Mutations in a minibinder against a GatB/YqeY domain-containing protein

The target was a GatB/YqeY domain-containing protein.

Target sequence: MTNIKERLDEDIRNTMRARNRERLETLRFLKSQIQLVEKNNLKELDDDGVTDVVAKQAKDRRESIEMFGQGGRDDLVAKEEAALAILQEYMPEQMDAKAIETLARQVIADVGATGASDRGKVMGRIMPQVRGKADGSQVNAVVSRLLESLG

Starting binder: DDDFDDDDDDDDDENYTLEDYIMDFYNRAKDVVDGLESIKKSGDPAKKPKAITHNAKRMKEFLASLLVDLNNQ

Here is the predicted structure of the unmutated complex.
């Protein structure tokens, strides 16, 4: 399987040939953000690390969509939505809130968690399963709520 | 396929000039400024500090991206 960085480089070349300037801008920005993280960490990222960068960029774009919408800037919302759709091409299928809750209930049961003191145990088990598929703070919020309901 | 063995920075330099990198940064920064102006005029004032913090982070990322791209020249 071609790794994500190789796929991104190929997609940049294809997009340059297609003369799709908006798509090219988004792909090159993603590449520069990957390179920035690699320079800061002093090591190259594997696919999991690249996926983490893509997920953070997608989250930033969702926040921009909310903010531009509050300002009544539907034109800027549309630009961010187009960029978000491009980023999603490099992400695994995202879990919705119901899927996150279903998995959290299963993991809580699997580890025998009984209350809030077990949150770390639950999070340690669930996070590898949702990496790149769900926002970690959203997963933590769901797990915390479910554990409180047990106690 | 012949182009793909040569996908290094030289191809990027031929197709993407210094001016292109700077214009991408400018356009990104302009969108942030335009968005902030709109929030000042019509947005929910309770959300203004979060909007400023988010956009400051984005501006830092835009500048860092430009510096990486220029270093790759």

All structures and binding outcomes here were computed rather than measured.

1. Summary for Asp31→Tyr/Gly43→Asp/Glu61→Pro: a large predicted setback against the starting binder, the first template. Asp31 had formed a salt bridge with target Lys79, and the Glu61 backbone had hydrogen-bonded to target Gln33. The mutant could not be placed reliably, but proline may have disrupted the binder's second helix.

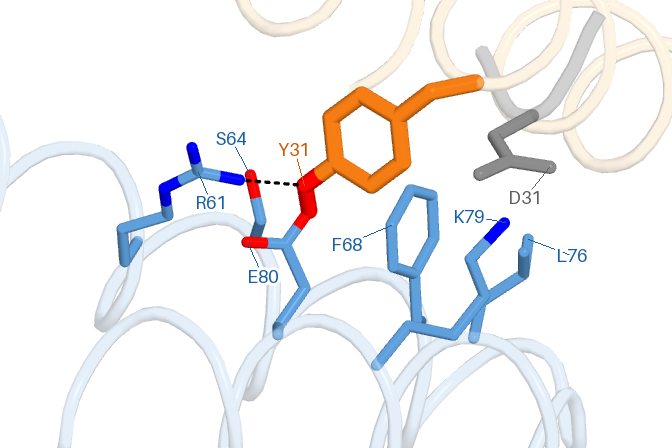
Asp31→Tyr near target Leu76, Lys79 and Glu80, with the old side chain gray, the new one orange and target residues blue. In every panel, a dashed line is a polar contact in that particular model; the text counts only contacts that most of the models share.

2. I'd call Gly35→Lys/Asp69→His/Asn71→Leu a heavy loser for predicted binding. No dependable pose emerged. All three original residues had only grazed the target, Gly35 at target Phe68 and Leu76, where a long, charged lysine may not have fitted.

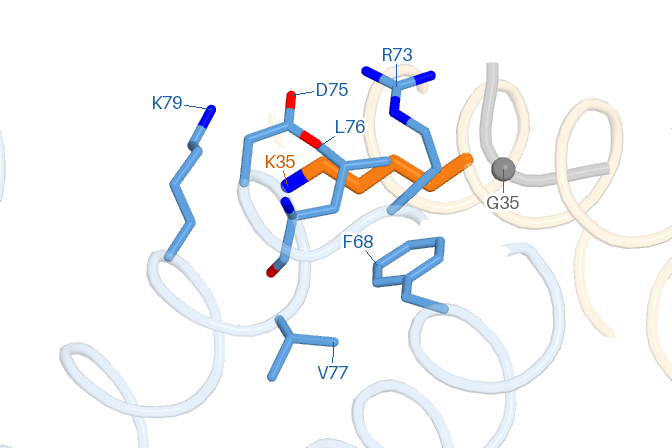
Gly35→Lys, laid onto the template's pose, near target Phe68, Arg73 and Leu76.

3. With Asp3→Glu/Arg28→His/Asp31→Asn, predicted affinity was lower than the template's. Binder Arg28 had lain against target Phe29 and paired with target Glu25; histidine offered only a hydrogen bond to the latter. Asn31 still met target Leu76 but lost the bridge to target Lys79. Removing these charge pairs plausibly caused the decline.

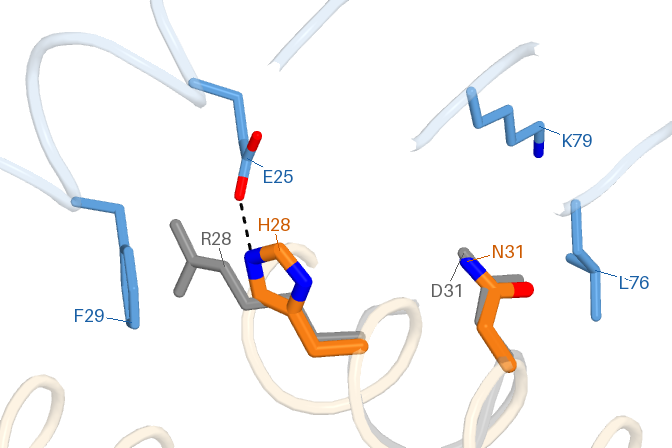
Asp31→Asn and Arg28→His with target Glu25, Phe29, Leu76 and Lys79.

4. Asp31→Glu/Glu61→Gly/Val68→Thr amounted to a large predicted setback. Val68 had rested against target Ser32, Gln35 and Leu36. The mutant gave no trustworthy pose to compare, though glycine and threonine both suit helices poorly.

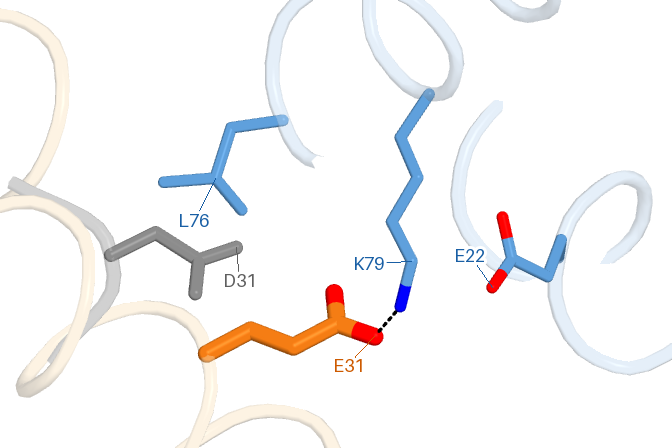
Asp31→Glu with target Glu22, Leu76 and Lys79.

5. I'd call Asp34→Asn/Ser38→Ala/Phe62→Val a winner for predicted binding, and it became the template. Asn34 settled against target Phe68 and Leu76, while Ala38 exchanged serine's contacts with target Gly71 and Arg73 for Phe68. Val62 largely withdrew from target Phe29. Shedding a charge and a hydroxyl beside a hydrophobic patch may have helped, although no mutation was tested alone.

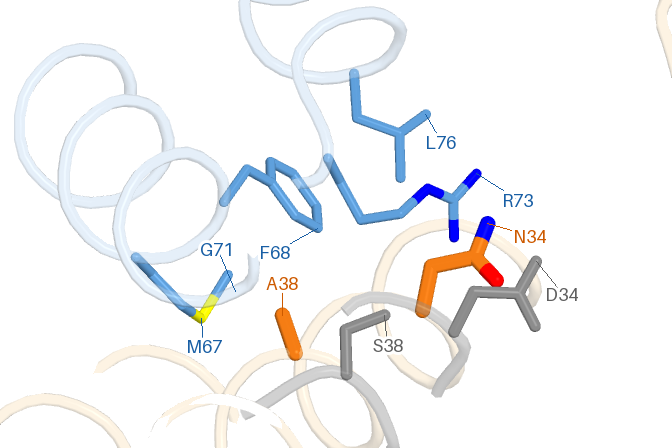
Ser38→Ala and Asp34→Asn with target Phe68, Gly71, Arg73 and Leu76.

6. With Tyr16→Lys/Glu37→Ala/Ser42→Thr, predicted affinity fell far below the new template's. Tyr16 had leaned on target Leu24 and Arg28, whereas lysine, perhaps repelled by the arginine, found no lasting partner. Binder Tyr21 also lost its hydrogen bond to that arginine. Position 42 shifted from target Gln70 to Gly71.

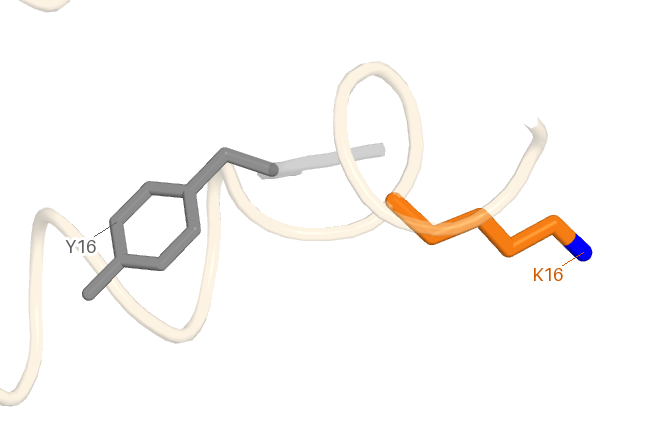
Tyr16→Lys, with the old binder laid onto the new pose and no target residue close enough to draw.

7. Summary for Ala38→Tyr/Lys41→Leu/Ala51→Met: a large predicted setback. Tyr38 and Met51 both reached target Met67, and the tyrosine hydrogen-bonded to the backbone of target Gly71. However, position 38 left target Phe68, suggesting that the ring fitted this patch poorly.

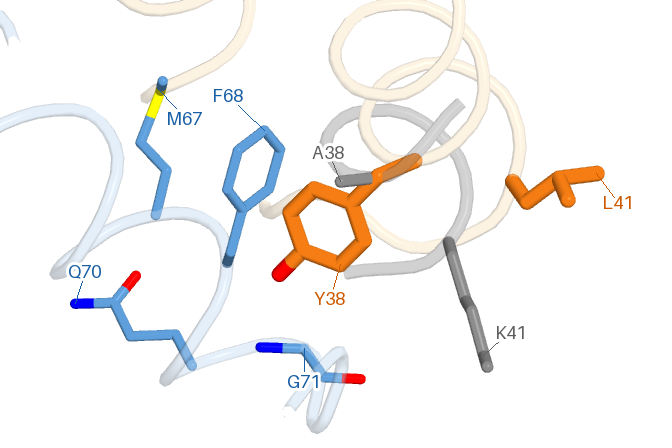
Ala38→Tyr and Lys41→Leu with target Met67, Phe68 and Gly71.

8. Asp10→Glu/Ala38→Leu/His54→Lys was a loser for predicted binding. Leu38 spread across target Met67, Phe68, Gly71 and Arg73. Lys54 formed a salt bridge with target Glu63, but gave up histidine's packing and its hydrogen bonds to target Glu63 and Ser64, which may have mattered more.

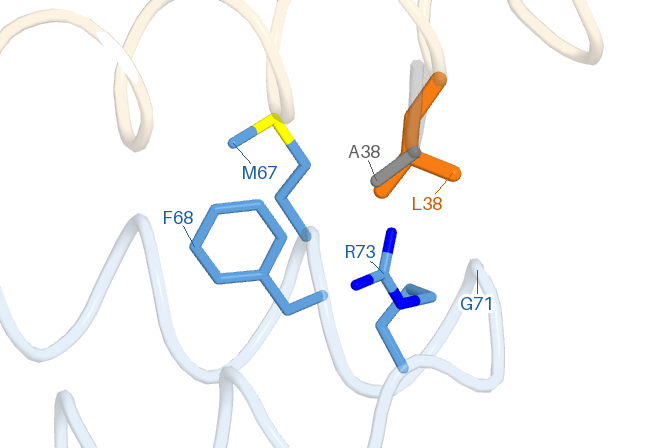
Ala38→Leu with target Met67, Phe68, Gly71 and Arg73.

9. For Asp9→Leu/Ala38→Val/Ser65→Met, modelled affinity was far lower than the template's. Val38 stayed against target Phe68. Met65 reached target Leu36 but sacrificed serine's hydrogen bond to target Ser32, and binder Tyr21 lost its bond to target Arg28. Extra bulk apparently did not compensate for these polar contacts.

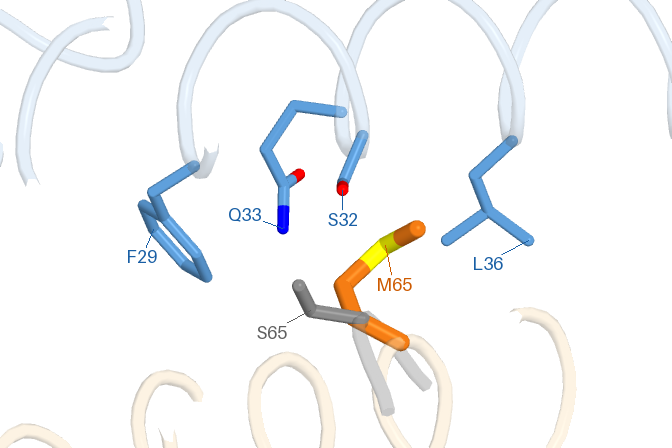
Ser65→Met with target Phe29, Ser32 and Leu36.

10. Tyr16→Pro/Asn34→Gln/His54→Ile was a large predicted setback. The binder's placement became uncertain. Proline removed the ring that had met target Leu24 and Arg28, and isoleucine could not reproduce histidine's hydrogen bonds to target Glu63 and Ser64, so either may have contributed.

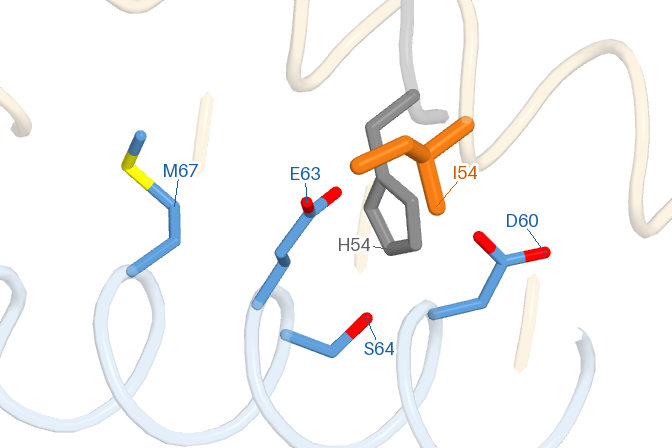
His54→Ile with target Asp60, Glu63, Ser64 and Met67.

11. I'd call Asp13→Tyr/Lys48→Tyr/Lys57→Phe a heavy loser for modelled binding. Asp13 had paired with target Arg19, while the lysines had made little or no contact in this template. Without a reliable pose, the contacts left the size of the loss unexplained.

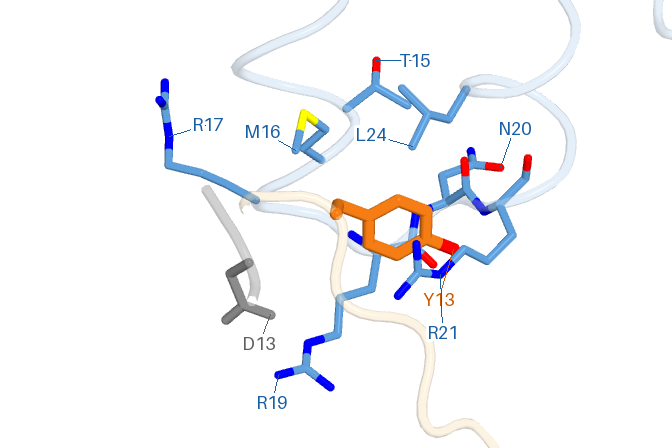
Asp13→Tyr, laid onto the template's pose, near target Met16, Arg17 and Arg19.

12. With Phe4→Glu/Tyr16→Glu/Ser42→Gln, predicted affinity was lower than the template's. Glu16 gained a salt bridge to target Arg28, and Gln42 bonded to the backbone of target Met67. These gains seemingly did not repay the loss of Tyr16's contact with target Leu24 and binder Tyr21's bond to target Arg28.

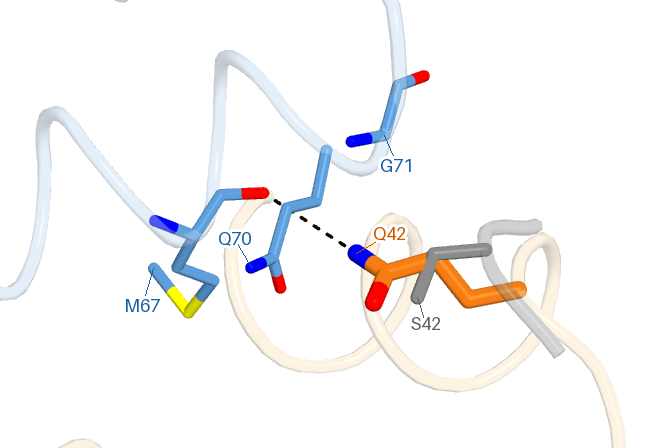
Ser42→Gln with target Met67, Gln70 and Gly71.

13. Summary for Ala38→Ile/Glu61→Asp/Val68→Asn: a predicted improvement, carried forward as the template. Ile38 covered target Met67 and Gly71 as well as Phe68. Asp61 preserved glutamate's contacts, including a salt bridge to target Lys56. Asn68 stayed against target Leu36 and added hydrogen bonds to target Ser32, Gln35 and Lys39. Nearby, binder Asp69 gained a bond to target Ser32, and binder Asn72 to target Lys39. This polar network was a plausible, though not isolated, source of the gain.

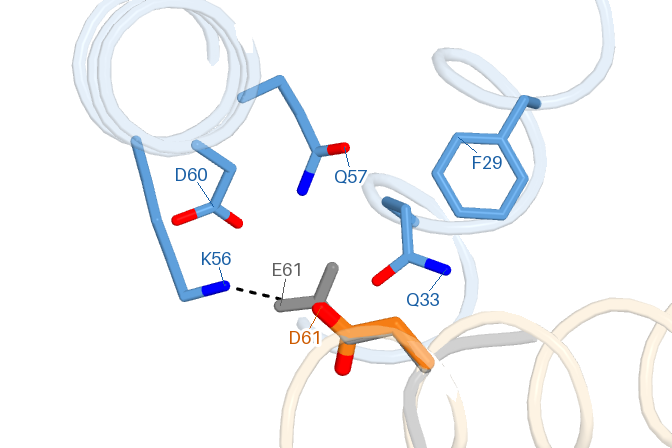
Glu61→Asp with target Gln33, Lys56 and Asp60.

14. I'd call Ile38→Ala/Ser42→Thr/Asn71→Ser neutral for predicted binding, and the template stayed. Ala38 only brushed the patch that isoleucine had covered, but binder Asn34 and Ile39 picked up target Phe68 and Met67, respectively. Ser71 bonded to target Lys39. Either isoleucine was dispensable or these gains offset its removal.

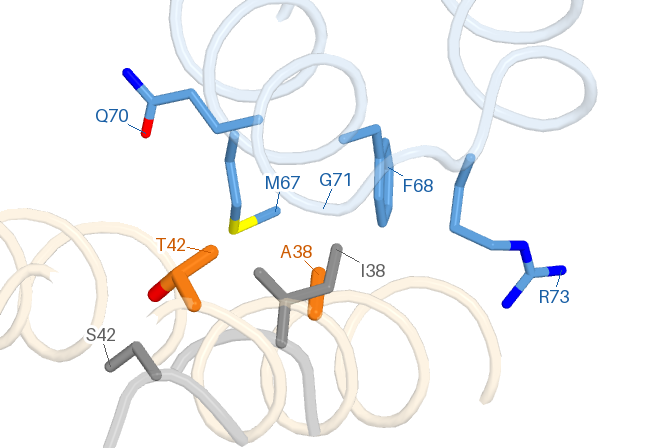
Ile38→Ala and Ser42→Thr with target Met67, Phe68, Gln70 and Gly71.

15. For Asn15→Leu/Asn34→Trp/Asp69→Asn, computed affinity was far below the template's. Trp34 kept target Leu76 and added target Arg73. Asn69, however, lost the hydrogen bond to target Ser32, and binder Ala64 left target Leu36, suggesting that the second helix sat less well.

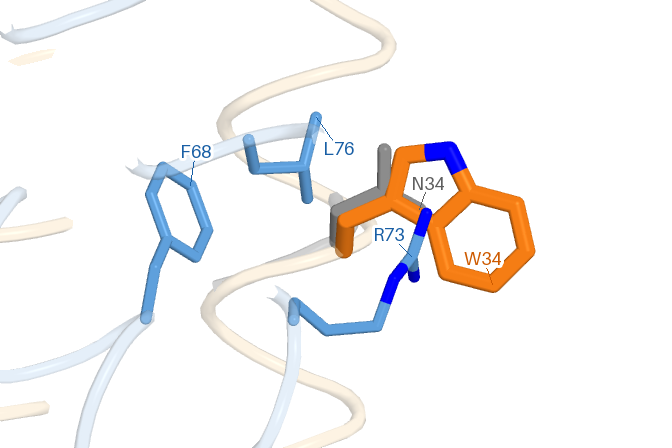
Asn34→Trp with target Phe68, Arg73 and Leu76.

16. Asp20→Leu/Ser65→Ala/Asp69→Ser came out as a predicted setback. Leu20 lost aspartate's salt bridge and backbone hydrogen bond to target Arg21. Ala65 still met target Phe29, but neither it nor Ser69 bonded to target Ser32. Binder Tyr16 and Tyr21 also released target Arg28, so the cost may have been shared among sites.

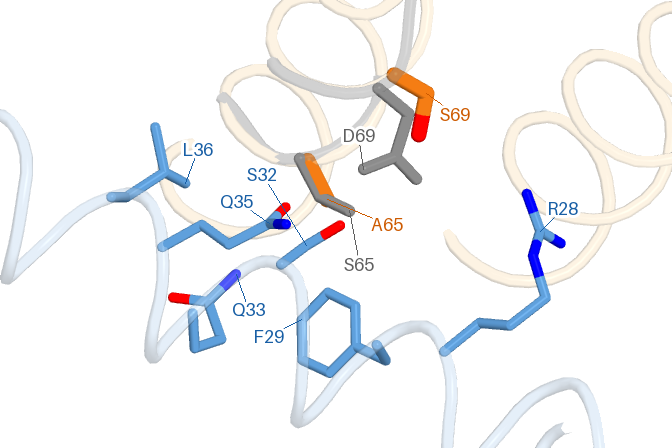
Ser65→Ala and Asp69→Ser with target Arg28, Phe29 and Ser32.

17. I'd call Tyr16→Ala/Arg58→Val/Asp69→Glu a heavy loser for predicted binding. Arg58 had hydrogen-bonded to target Ser64 and paired with target Glu80; the short, nonpolar valine held neither. Ala16 lost target Leu24, and binder Tyr21 its bond to target Arg28. Glu69 kept the bond to target Ser32, making it the less likely cause.

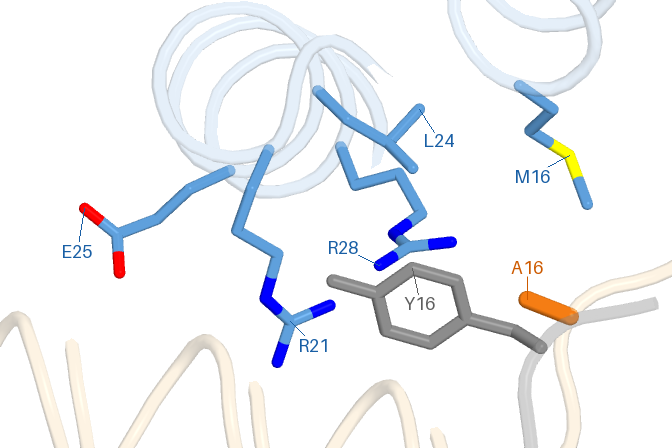
Tyr16→Ala with target Arg21, Leu24 and Arg28.

18. With Tyr16→Glu/Tyr21→Trp/Asp61→Asn, expected affinity was lower than the template's. Neither replacement for the tyrosines made a lasting target contact. Asn61 kept target Gln33 and escaped the like charge of target Asp60, but forfeited the bridge to target Lys56. Any relief from repulsion was apparently outweighed.

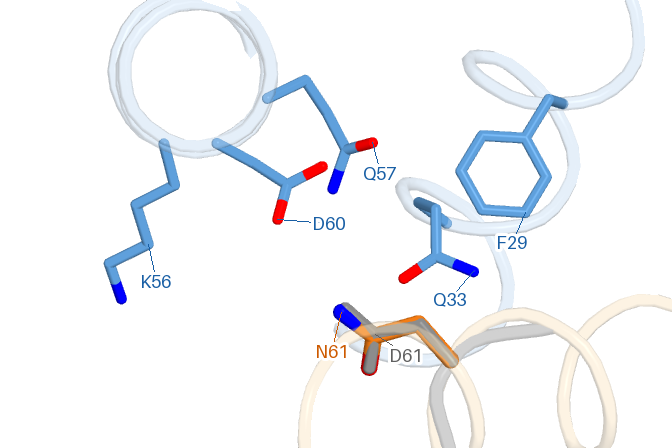
Asp61→Asn with target Gln33, Lys56 and Asp60.

19. Summary for Met23→Lys/Asp31→Glu/Ile38→Arg: a large predicted setback. Lys23 lost most of methionine's contact with target Arg21, and Glu31 switched its salt bridge from target Lys79 to Arg61. Arg38 bonded to the backbone of target Gly71, but left target Met67 and lay close to target Arg73. Placing positive charges beside these target arginines, Arg21 and Arg73, probably hurt.

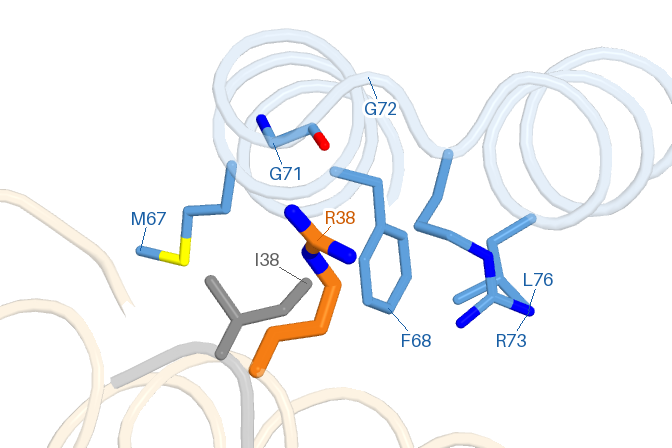
Ile38→Arg with target Met67, Phe68, Gly71 and Arg73.

The best design was mutant 13, predicted to bind far better than the start and with a confidently modelled interface. It carried Asp34→Asn/Ser38→Ile/Glu61→Asp/Phe62→Val/Val68→Asn.

Final binder: DDDFDDDDDDDDDENYTLEDYIMDFYNRAKDVVNGLEIIKKSGDPAKKPKAITHNAKRMKDVLASLLNDLNNQ

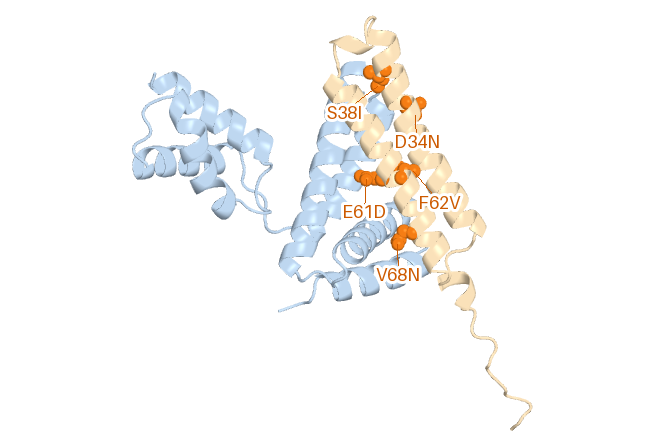
The final complex, with the target pale blue, the binder pale orange and side chains that differ from the start as orange spheres.

Along the binder's second helix, the predictions favored compact hydrogen-bonding side chains: Ser65, Asn68, Asp69 and Asn72, facing target Ser32, Gln35 and Lys39. They also favored an acid at 61 near target Lys56, histidine at 54 against target Glu63 and Ser64, and arginine at 58 reaching target Glu80.

On the first helix, the preferred designs met the patch of target Met67, Phe68 and Leu76 with a neutral asparagine at 34 and isoleucine or alanine at 38. They kept binder Asp20, Arg28 and Asp31 paired with target Arg21, Glu25 and Lys79, respectively. They also kept binder Tyr16 and Tyr21 at target Arg28, and every mutant seen to lose Tyr21's hydrogen bond fared worse.

The predictions argued against proline or glycine at 61, large aromatics at 34 or 38, and positive charges at 16, 23 or 38. Added contacts often failed to make up for lost hydrogen bonds and salt bridges. Because mutations always came in groups, each of these preferences remained an inference.